A phenylalanine in a loop of the spore protease YyaC, from Bacillales, offers a binder a broad, nonpolar ring to pack against. Around it lie a methionine, further aromatic residues and several polar side chains. The effects on binding described here, like the structures, come from computation rather than experiment.

Target: MNNYSITLRNLLPKEKPVLFFCIGTDRSTGDSLGPLVGKKLSEKGLPVFGTIDDPVHAANIADTIEIVKQDYPDHTIVAIDAALGRDIGAIKIKPGPVKPGAGVHKQLPEVGDVHIIGVVNIAGFMEYFVLQNTRLALVMKMADEIAASCMEALKTGEGEQDDGSLRLTTVV

Starting design, a 70-residue minibinder: MTLSREAAIERLKRYVRRFYRNPGYEDSREIYEENGEDFPEDEDEFTEIIENATDEQLEVLLEFFDHLYQ

Folding the sequences together gives this model.
């Protein structure tokens, strides 16, 4: 397990199922991190809101939060979002909700019991322009690493058999 | 900044010239306007932004373009 998957697993209650809440749109490369992660996790059969085809963005996030509260009351919510910052390329995993700050959206409601932030570009000036011109190669690499770390964190651990072989199971 | 303000502006002007003359990702004005009011219409408008920017804002733009053209 890599450091991100260990960090995430330590923040997840053992007996609760997990739902991924991926924030962003594919209308800019810099804001596509969440939807790219969501696509990857959804393709593995995990519970996801926010994909490339069905994104969670400013216009629908409040309604989507209410659906999650109603239909998934016992799930731990892992929120995933892009951010601007100084440490381009960093992936940060912390307890508590994500706070709005990806680009120019300052009105986003808080969401998540745990959050994952990917720093996709520099903050501080012309943030719409910066988000629109963020290199997709970086965003896709970060999305791959976040999705892989989420999958690894959800494994129930390796079960040992009498012959010493290992088996992996996934908790959904 | 490690560069003087004048050197930073001149480096940024070269980046902006490259950006507007290299349309590898077909730069649709309509797409950029829908996503933000900050997008400069052309090289001259961006140059005016650079010349009026604070030193801190110039550092942000330098970091952005340095990363973009890695």
């Amino acid at each position: 397990m890599n450091n991100y998957s260990i960090t995430l697993r330590n923040l997840l209650p053992k007996e609760k199922p997990v739902l991924f809440f991926c924030i962003g749109t594919d209308r800019s490369t810099g804001d596509s991190l969440g939807p790219l992660v969501g696509k990857k996790l959804s393709e593995k059969g995990l519970p996801v809101f926010g994909t490339i085809d069905d994104p969670v963005h400013a216009a629908n996030i409040a309604d989507t939060i209410e659906i999650v509260k109603q239909d998934y009351p016992d799930h731990t919510i892992v929120a995933i979002d892009a951010a601007l910052g100084r440490d381009i390329g960093a992936i940060k995993i912390k307890p508590g909700p994500v706070k709005p700050g990806a680009g120019v959206h300052k009105q986003l409601p808080e969401v998540g019991d745990v959050h994952i932030i990917g720093v996709v570009n520099i903050a501080g000036f012309m943030e719409y322009f910066v988000l629109q011109n963020t290199r997709l190669a970086l965003v896709m690499k970060m999305a791959d690493e976040i999705a892989a770390s989420c999958m690894e964190a959800l494994k129930t651990g390796e079960g040992e058999q009498d012959d010493g072989s290992l088996r992996l199971t996934t908790v959904v | 900044m490690t560069l003087s303000r004048e050197a930073a502006i001149e480096r940024l002007k070269r980046y902006v010239r490259r950006f507007y003359r290299n349309p590898g990702y077909e730069d649709s004005r309509e797409i950029y306007e829908e996503n933000g009011e900050d997008f400069p219409e052309d090289e001259d408008e961006f140059t005016e932004i650079i010349e009026n920017a604070t030193d801190e804002q110039l550092e942000v733009l330098l970091e952005f373009f340095d990363h973009l053209y890695q």

That loop residue is target Phe125, initially contacted by binder helices 3 and 4. Each step makes replacements in the best design so far and is compared with it.

## Step 1: positions 31, 32 and 67

We begin with p.Ile31Ser + p.Tyr32Ala + p.His67Glu. In binder helix 2, Ile31 grazes target Gln132 and Tyr32 packs against it; in helix 4, His67 rests on target Ile88.

Predicted affinity is higher, and all three are carried forward. Ser31 hydrogen-bonds to target Gln132, Ala32 meets target Tyr128, and Glu67 forms a salt bridge with target Arg135. Binder Asn35 also gains a hydrogen bond to target Tyr128. Better polar pairing may contribute, but no single replacement can be credited.

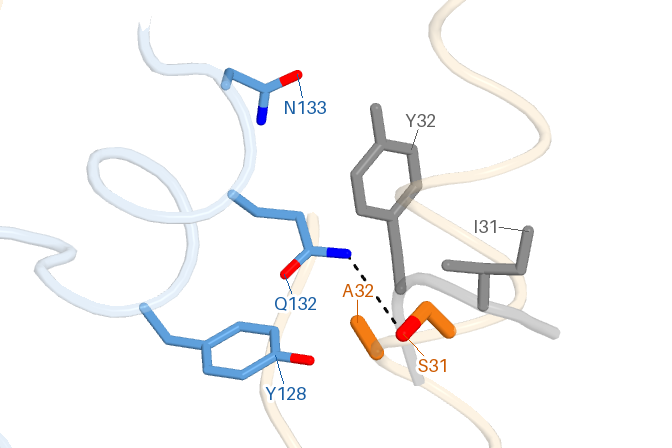
Replacements p.Tyr32Ala + p.Ile31Ser, old side chains gray and new ones orange, with target Tyr128, Gln132 and Asn133 in blue. Throughout, dashed lines are the polar contacts of just the one model drawn; the text follows the consensus of the predictions, so the two can differ.

## Step 2: position 57

The replacement p.Gln57Ile alters a helix 4 residue that lies against target Phe125.

This is predicted to weaken binding greatly, and the model cannot place the variant reliably. Isoleucine branches close to the backbone and may fit less well than flexible glutamine.

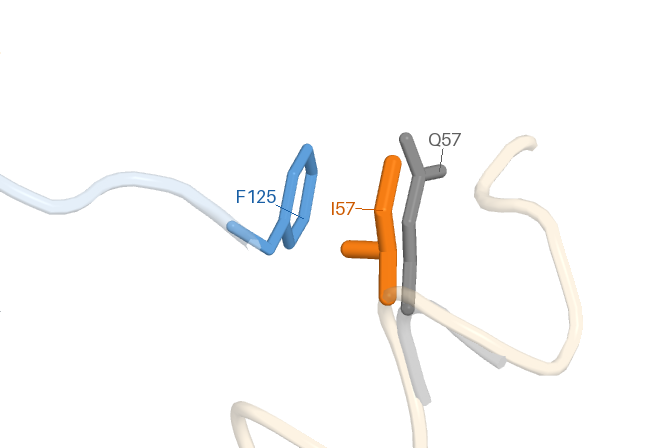
Replacement p.Gln57Ile overlaid on the earlier pose, beside target Phe125.

## Step 3: positions 19, 32 and 39

Consider p.Phe19Tyr + p.Ala32Asn + p.Phe39Trp. Phe19, in binder helix 1, contacts target Phe129 and Asn133; Ala32 touches target Tyr128; and Phe39, in a binder loop, meets target Phe129.

By the model, this variant is far less likely to bind. The binder shifts: Trp39 reaches target Met126 and Phe129, while Tyr19 and Asn32 find no lasting partner. All three side chains grow, so crowding is plausible.

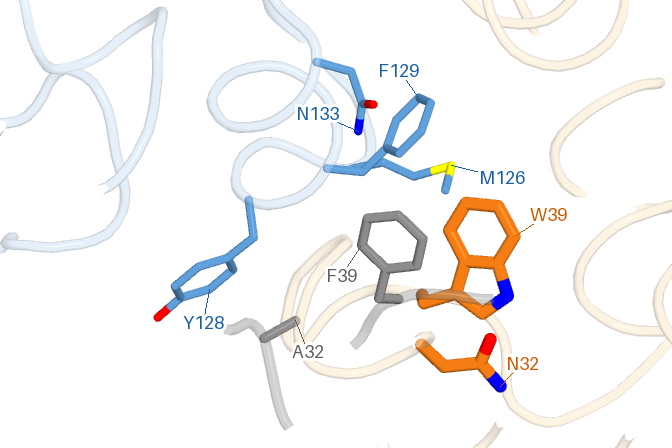
Replacements p.Phe39Trp + p.Ala32Asn with target Met126, Tyr128, Phe129 and Asn133.

## Step 4: position 31

With p.Ser31Tyr, an aromatic side chain replaces the serine that hydrogen-bonds to target Gln132.

The replacement is predicted to strengthen binding and joins the best design so far. Tyr31 packs against target Arg27, although the serine's hydrogen bond and that of binder Asn35 disappear. A ring lying against arginine probably buries enough surface to outweigh those losses.

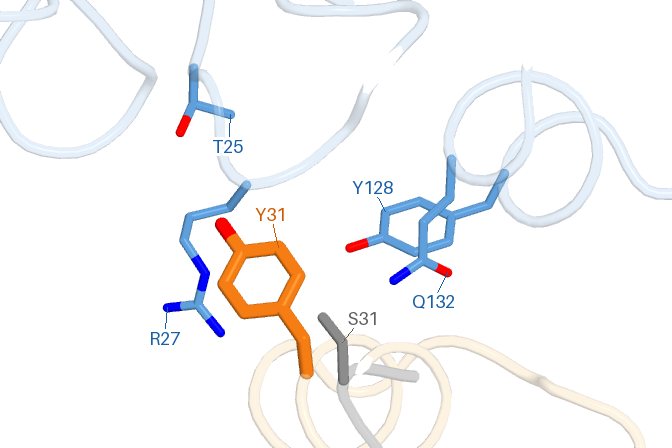
Replacement p.Ser31Tyr with target Thr25, Arg27, Tyr128 and Gln132.

## Step 5: position 49

In helix 3, p.Ile49Ala shortens a side chain touching target Phe125 and Met126.

Predicted affinity falls sharply, and no dependable pose emerges. Alanine presumably cannot fill the space that isoleucine occupies against these nonpolar residues.

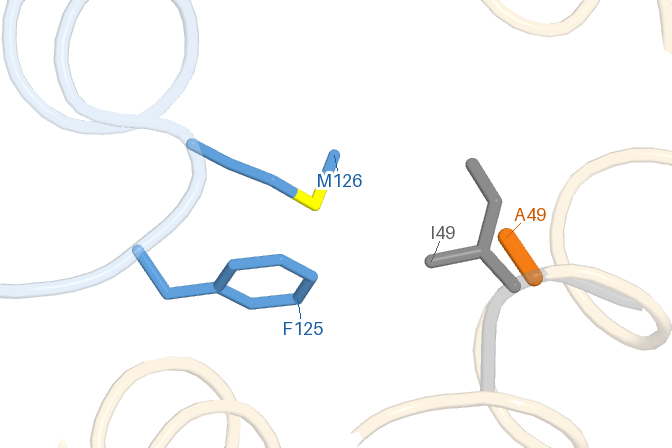
Replacement p.Ile49Ala overlaid on the earlier pose, with target Phe125 and Met126.

## Step 6: position 60

Next, p.Val60Ile adds one carbon where helix 4 contacts target Ile122, Gly124 and Phe125.

The change is predicted to be harmless but no real gain, so valine stays. Ile60 keeps the same three partners, suggesting room for either branched, nonpolar side chain.

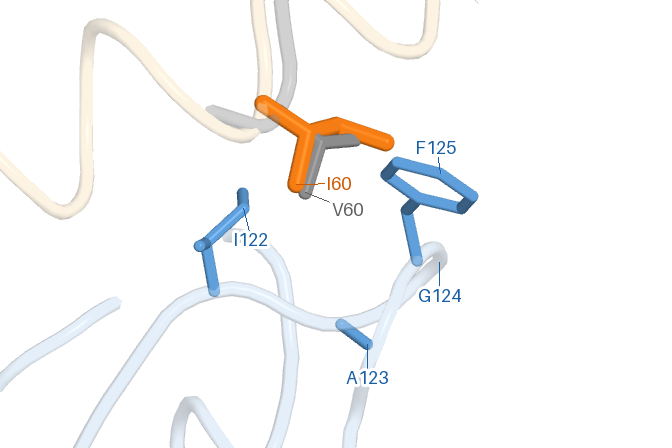
Replacement p.Val60Ile beside target Ile122, Ala123, Gly124 and Phe125.

## Step 7: positions 19, 63 and 67

The set p.Phe19Ala + p.Glu63Arg + p.Glu67Lys removes a ring and reverses two charges. Binder Phe19 contacts target Phe129 and Asn133, Glu63 lies against target Ile88 and Ile122, and Glu67 pairs with target Arg135.

Together they are predicted to be very harmful. Ala19 loses contact, and Lys67 rests on target Ile88 without the salt bridge. Arg63 still touches target Ile122 and hydrogen-bonds to the backbone of target Arg86. Lost aromatic packing, positive charge near target arginines, or both could be responsible.

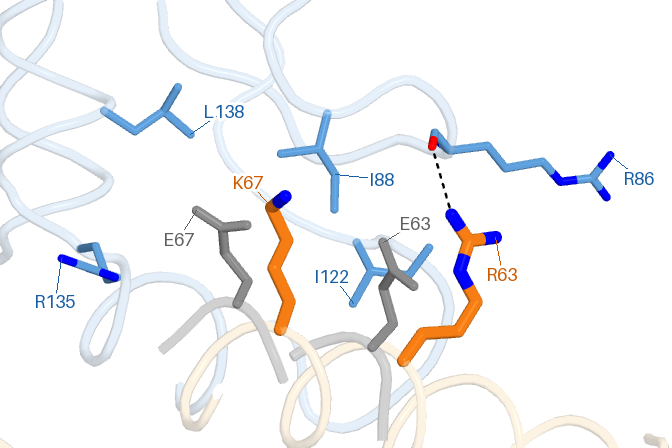
Replacements p.Glu63Arg + p.Glu67Lys with target Arg86, Ile88, Ile122 and Arg135.

## Step 8: position 49

The replacement p.Ile49Leu puts an isomer in place of the isoleucine against target Phe125 and Met126.

Binding is predicted to be much weaker. Leu49 keeps both partners, but contacts elsewhere rearrange: binder Phe19 leaves target Asn133, and binder Ala32 leaves target Tyr128. Taken with the alanine variant, this suggests that isoleucine's particular shape helps seat the binder.

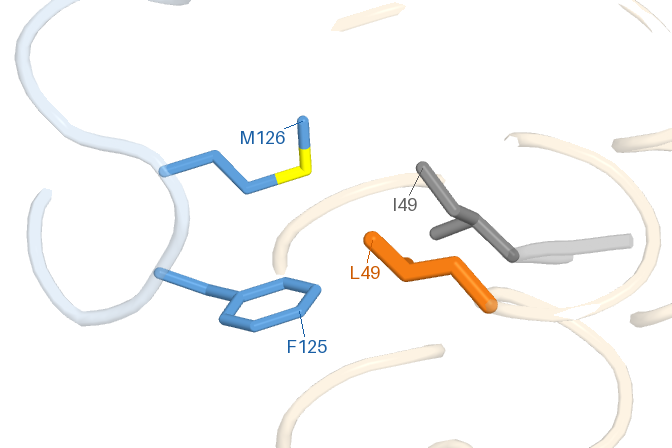
Replacement p.Ile49Leu against target Phe125 and Met126.

## Step 9: position 61

In helix 4, p.Leu61Ile moves the branch point of a side chain that contacts target Phe125.

The model makes this design far less likely to bind. Ile61 still meets that ring, but binder Phe19, Ala32 and Pro40 each lose a contact. Branching nearer the backbone may disturb how the helices sit together.

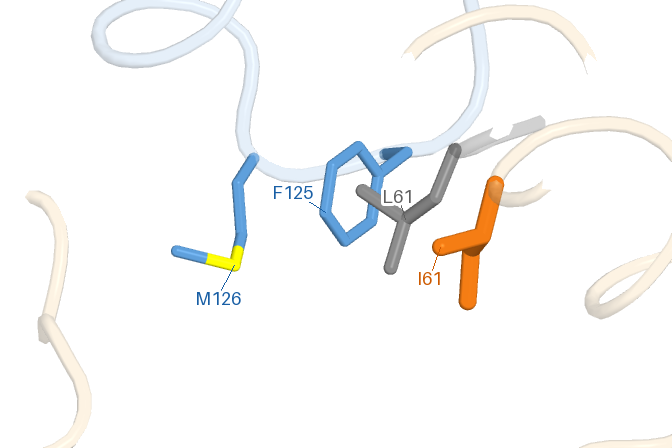
Replacement p.Leu61Ile near target Phe125 and Met126.

## Step 10: position 35

In helix 2, p.Asn35Phe introduces a ring where asparagine only brushes target Tyr128.

Predicted affinity is much lower. Phe35 makes equally little contact, while binder Pro40 loses target Phe129 and binder Glu63 loses target Ile88, and binder Glu34 gains a salt bridge with target Arg27. These contacts do not readily explain so large a drop.

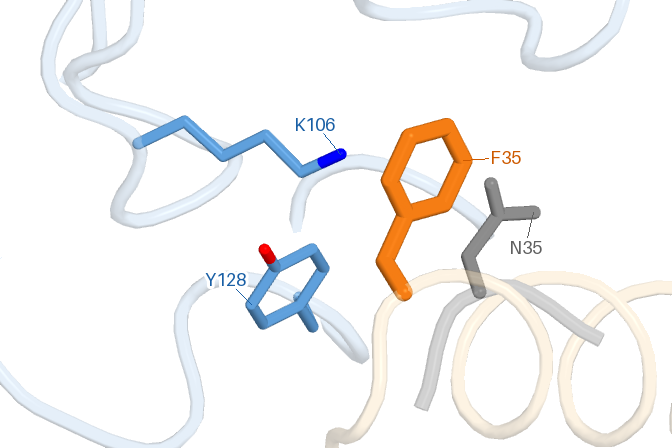
Replacement p.Asn35Phe with target Lys106 and Tyr128.

## Step 11: positions 31, 46 and 68

Now take p.Tyr31Ile + p.Phe46Leu + p.Leu68Phe. Binder Tyr31 rests on target Arg27; Phe46, in helix 3, contacts target Met126 and Phe129; and Leu68, in helix 4, skims target Asn133 and Arg135.

The combination is predicted to weaken binding severely, leaving the pose uncertain. Removing two interface rings is a likely cause, though added bulk at position 68 may also matter.

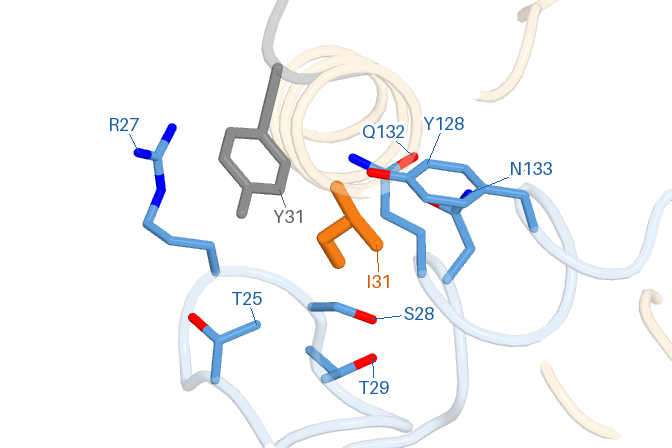
Replacement p.Tyr31Ile overlaid on the earlier pose, near target Arg27, Tyr128 and Gln132.

## Step 12: positions 31, 47 and 60

In p.Tyr31Ile + p.Thr47Ile + p.Val60Asn, the outgoing tyrosine touches target Arg27 and the valine touches target Ile122, Gly124 and Phe125. Thr47, in binder helix 3, has no consistent target partner.

Predicted affinity drops steeply, with no trustworthy placement. Polar asparagine may suit the nonpolar patch less than valine or isoleucine, but its effect cannot be separated from the other replacements.

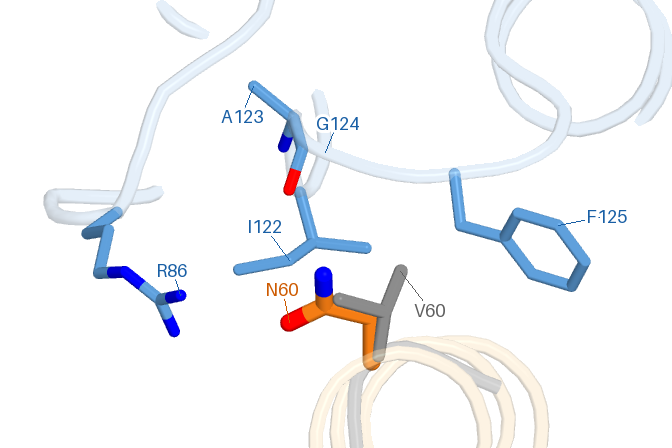
Replacement p.Val60Asn overlaid on the earlier pose, near target Ile122, Gly124 and Phe125.

## Step 13: positions 19, 39 and 67

The replacements p.Phe19Lys + p.Phe39Gln + p.Glu67Pro alter two rings that contact target Phe129, and the glutamate paired with target Arg135.

They are predicted to be highly harmful, and the model settles on no convincing complex. Polar side chains probably cover target Phe129 poorly, while proline removes a charge and may distort helix 4.

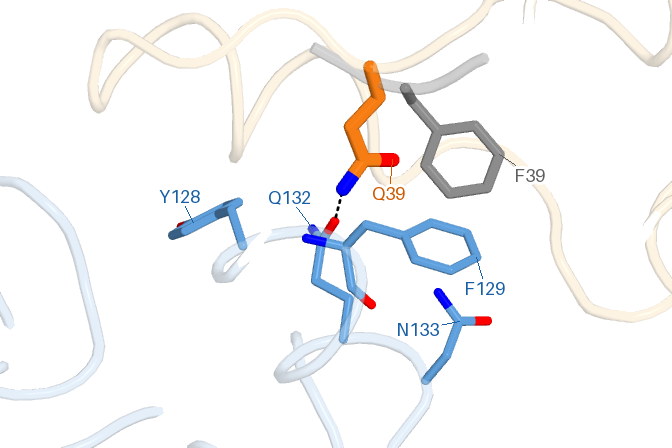
Replacement p.Phe39Gln with target Tyr128, Phe129, Gln132 and Asn133.

## Step 14: positions 37, 61 and 64

Here we make p.Glu37Ile + p.Leu61Arg + p.Phe64Glu. Binder loop residue Glu37 contacts target Tyr128. In helix 4, Leu61 meets target Phe125, and Phe64 meets target Phe129, Val130 and Asn133.

Binding becomes far less likely by the model, which offers no reliable pose. Burying two charges against largely nonpolar surface is a plausible cost, though no replacement is tested alone.

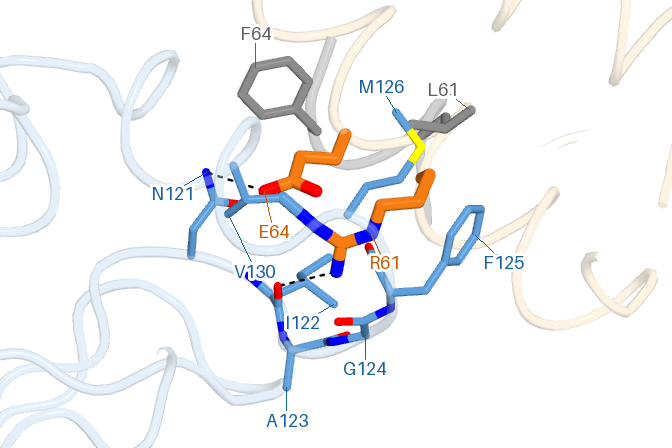
Replacements p.Leu61Arg + p.Phe64Glu near target Phe125, Met126 and Val130.

## Step 15: position 68

Near the end of helix 4, p.Leu68Pro replaces a leucine that lightly touches target Asn133 and Arg135.

This is predicted to weaken binding substantially. Pro68 holds no contact and the binder moves, its Asp27 pairing with target Arg27 while its Ala32 leaves target Tyr128. Proline cannot donate a backbone hydrogen bond and may unsettle the helix end.

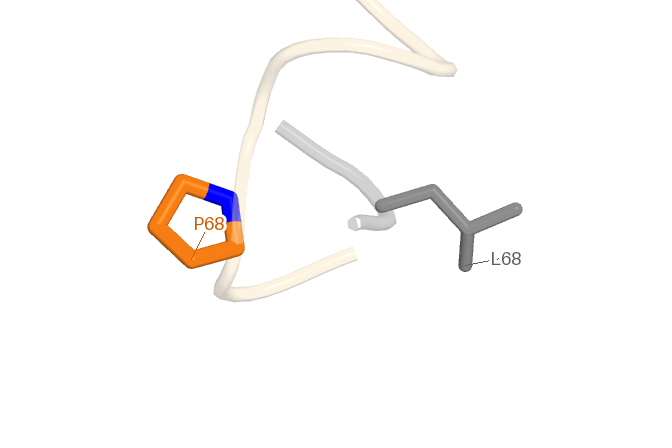
Replacement p.Leu68Pro, with the old binder overlaid on the new pose.

## What the target wants

The overall best design comes from step 4 and differs from the start by p.Ile31Tyr + p.Tyr32Ala + p.His67Glu. Its predicted affinity is much higher than the starting design's, and its interface is modelled with confidence.

Final design: MTLSREAAIERLKRYVRRFYRNPGYEDSREYAEENGEDFPEDEDEFTEIIENATDEQLEVLLEFFDELYQ

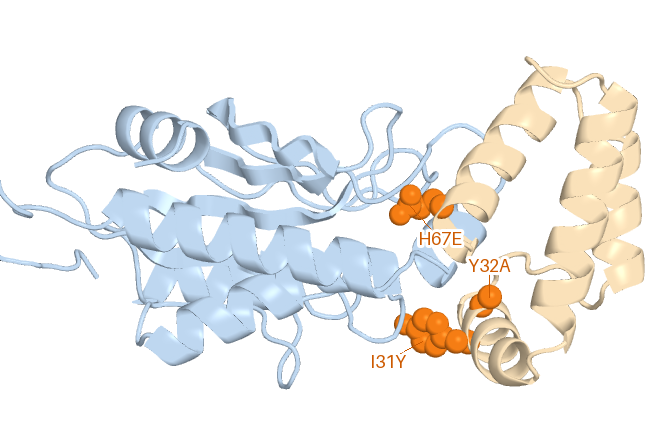
The final complex, target pale blue and binder pale orange, with side chains that differ from the start as orange spheres.

The predictions favor close, largely nonpolar packing around target Phe125, Met126 and Phe129. Single replacements support binder Ile49, Gln57 and Leu61, with either valine or isoleucine at 60. Binder phenylalanines 19, 39, 46 and 64 surround target Phe129 and appear worth keeping, although they are altered only in combinations.

At the edges, the predictions favor tyrosine at binder position 31 against target Arg27. Small Ala32 by target Tyr128 and acidic Glu67 by target Arg135 also belong to the favored arrangement, without individual proof.

They argue against charged or strongly polar replacements in the nonpolar center, positive charges at binder positions 63 and 67, phenylalanine at 35, and proline near the end of helix 4. Even exchanging leucine and isoleucine, at 49 or 61, carries a large predicted cost.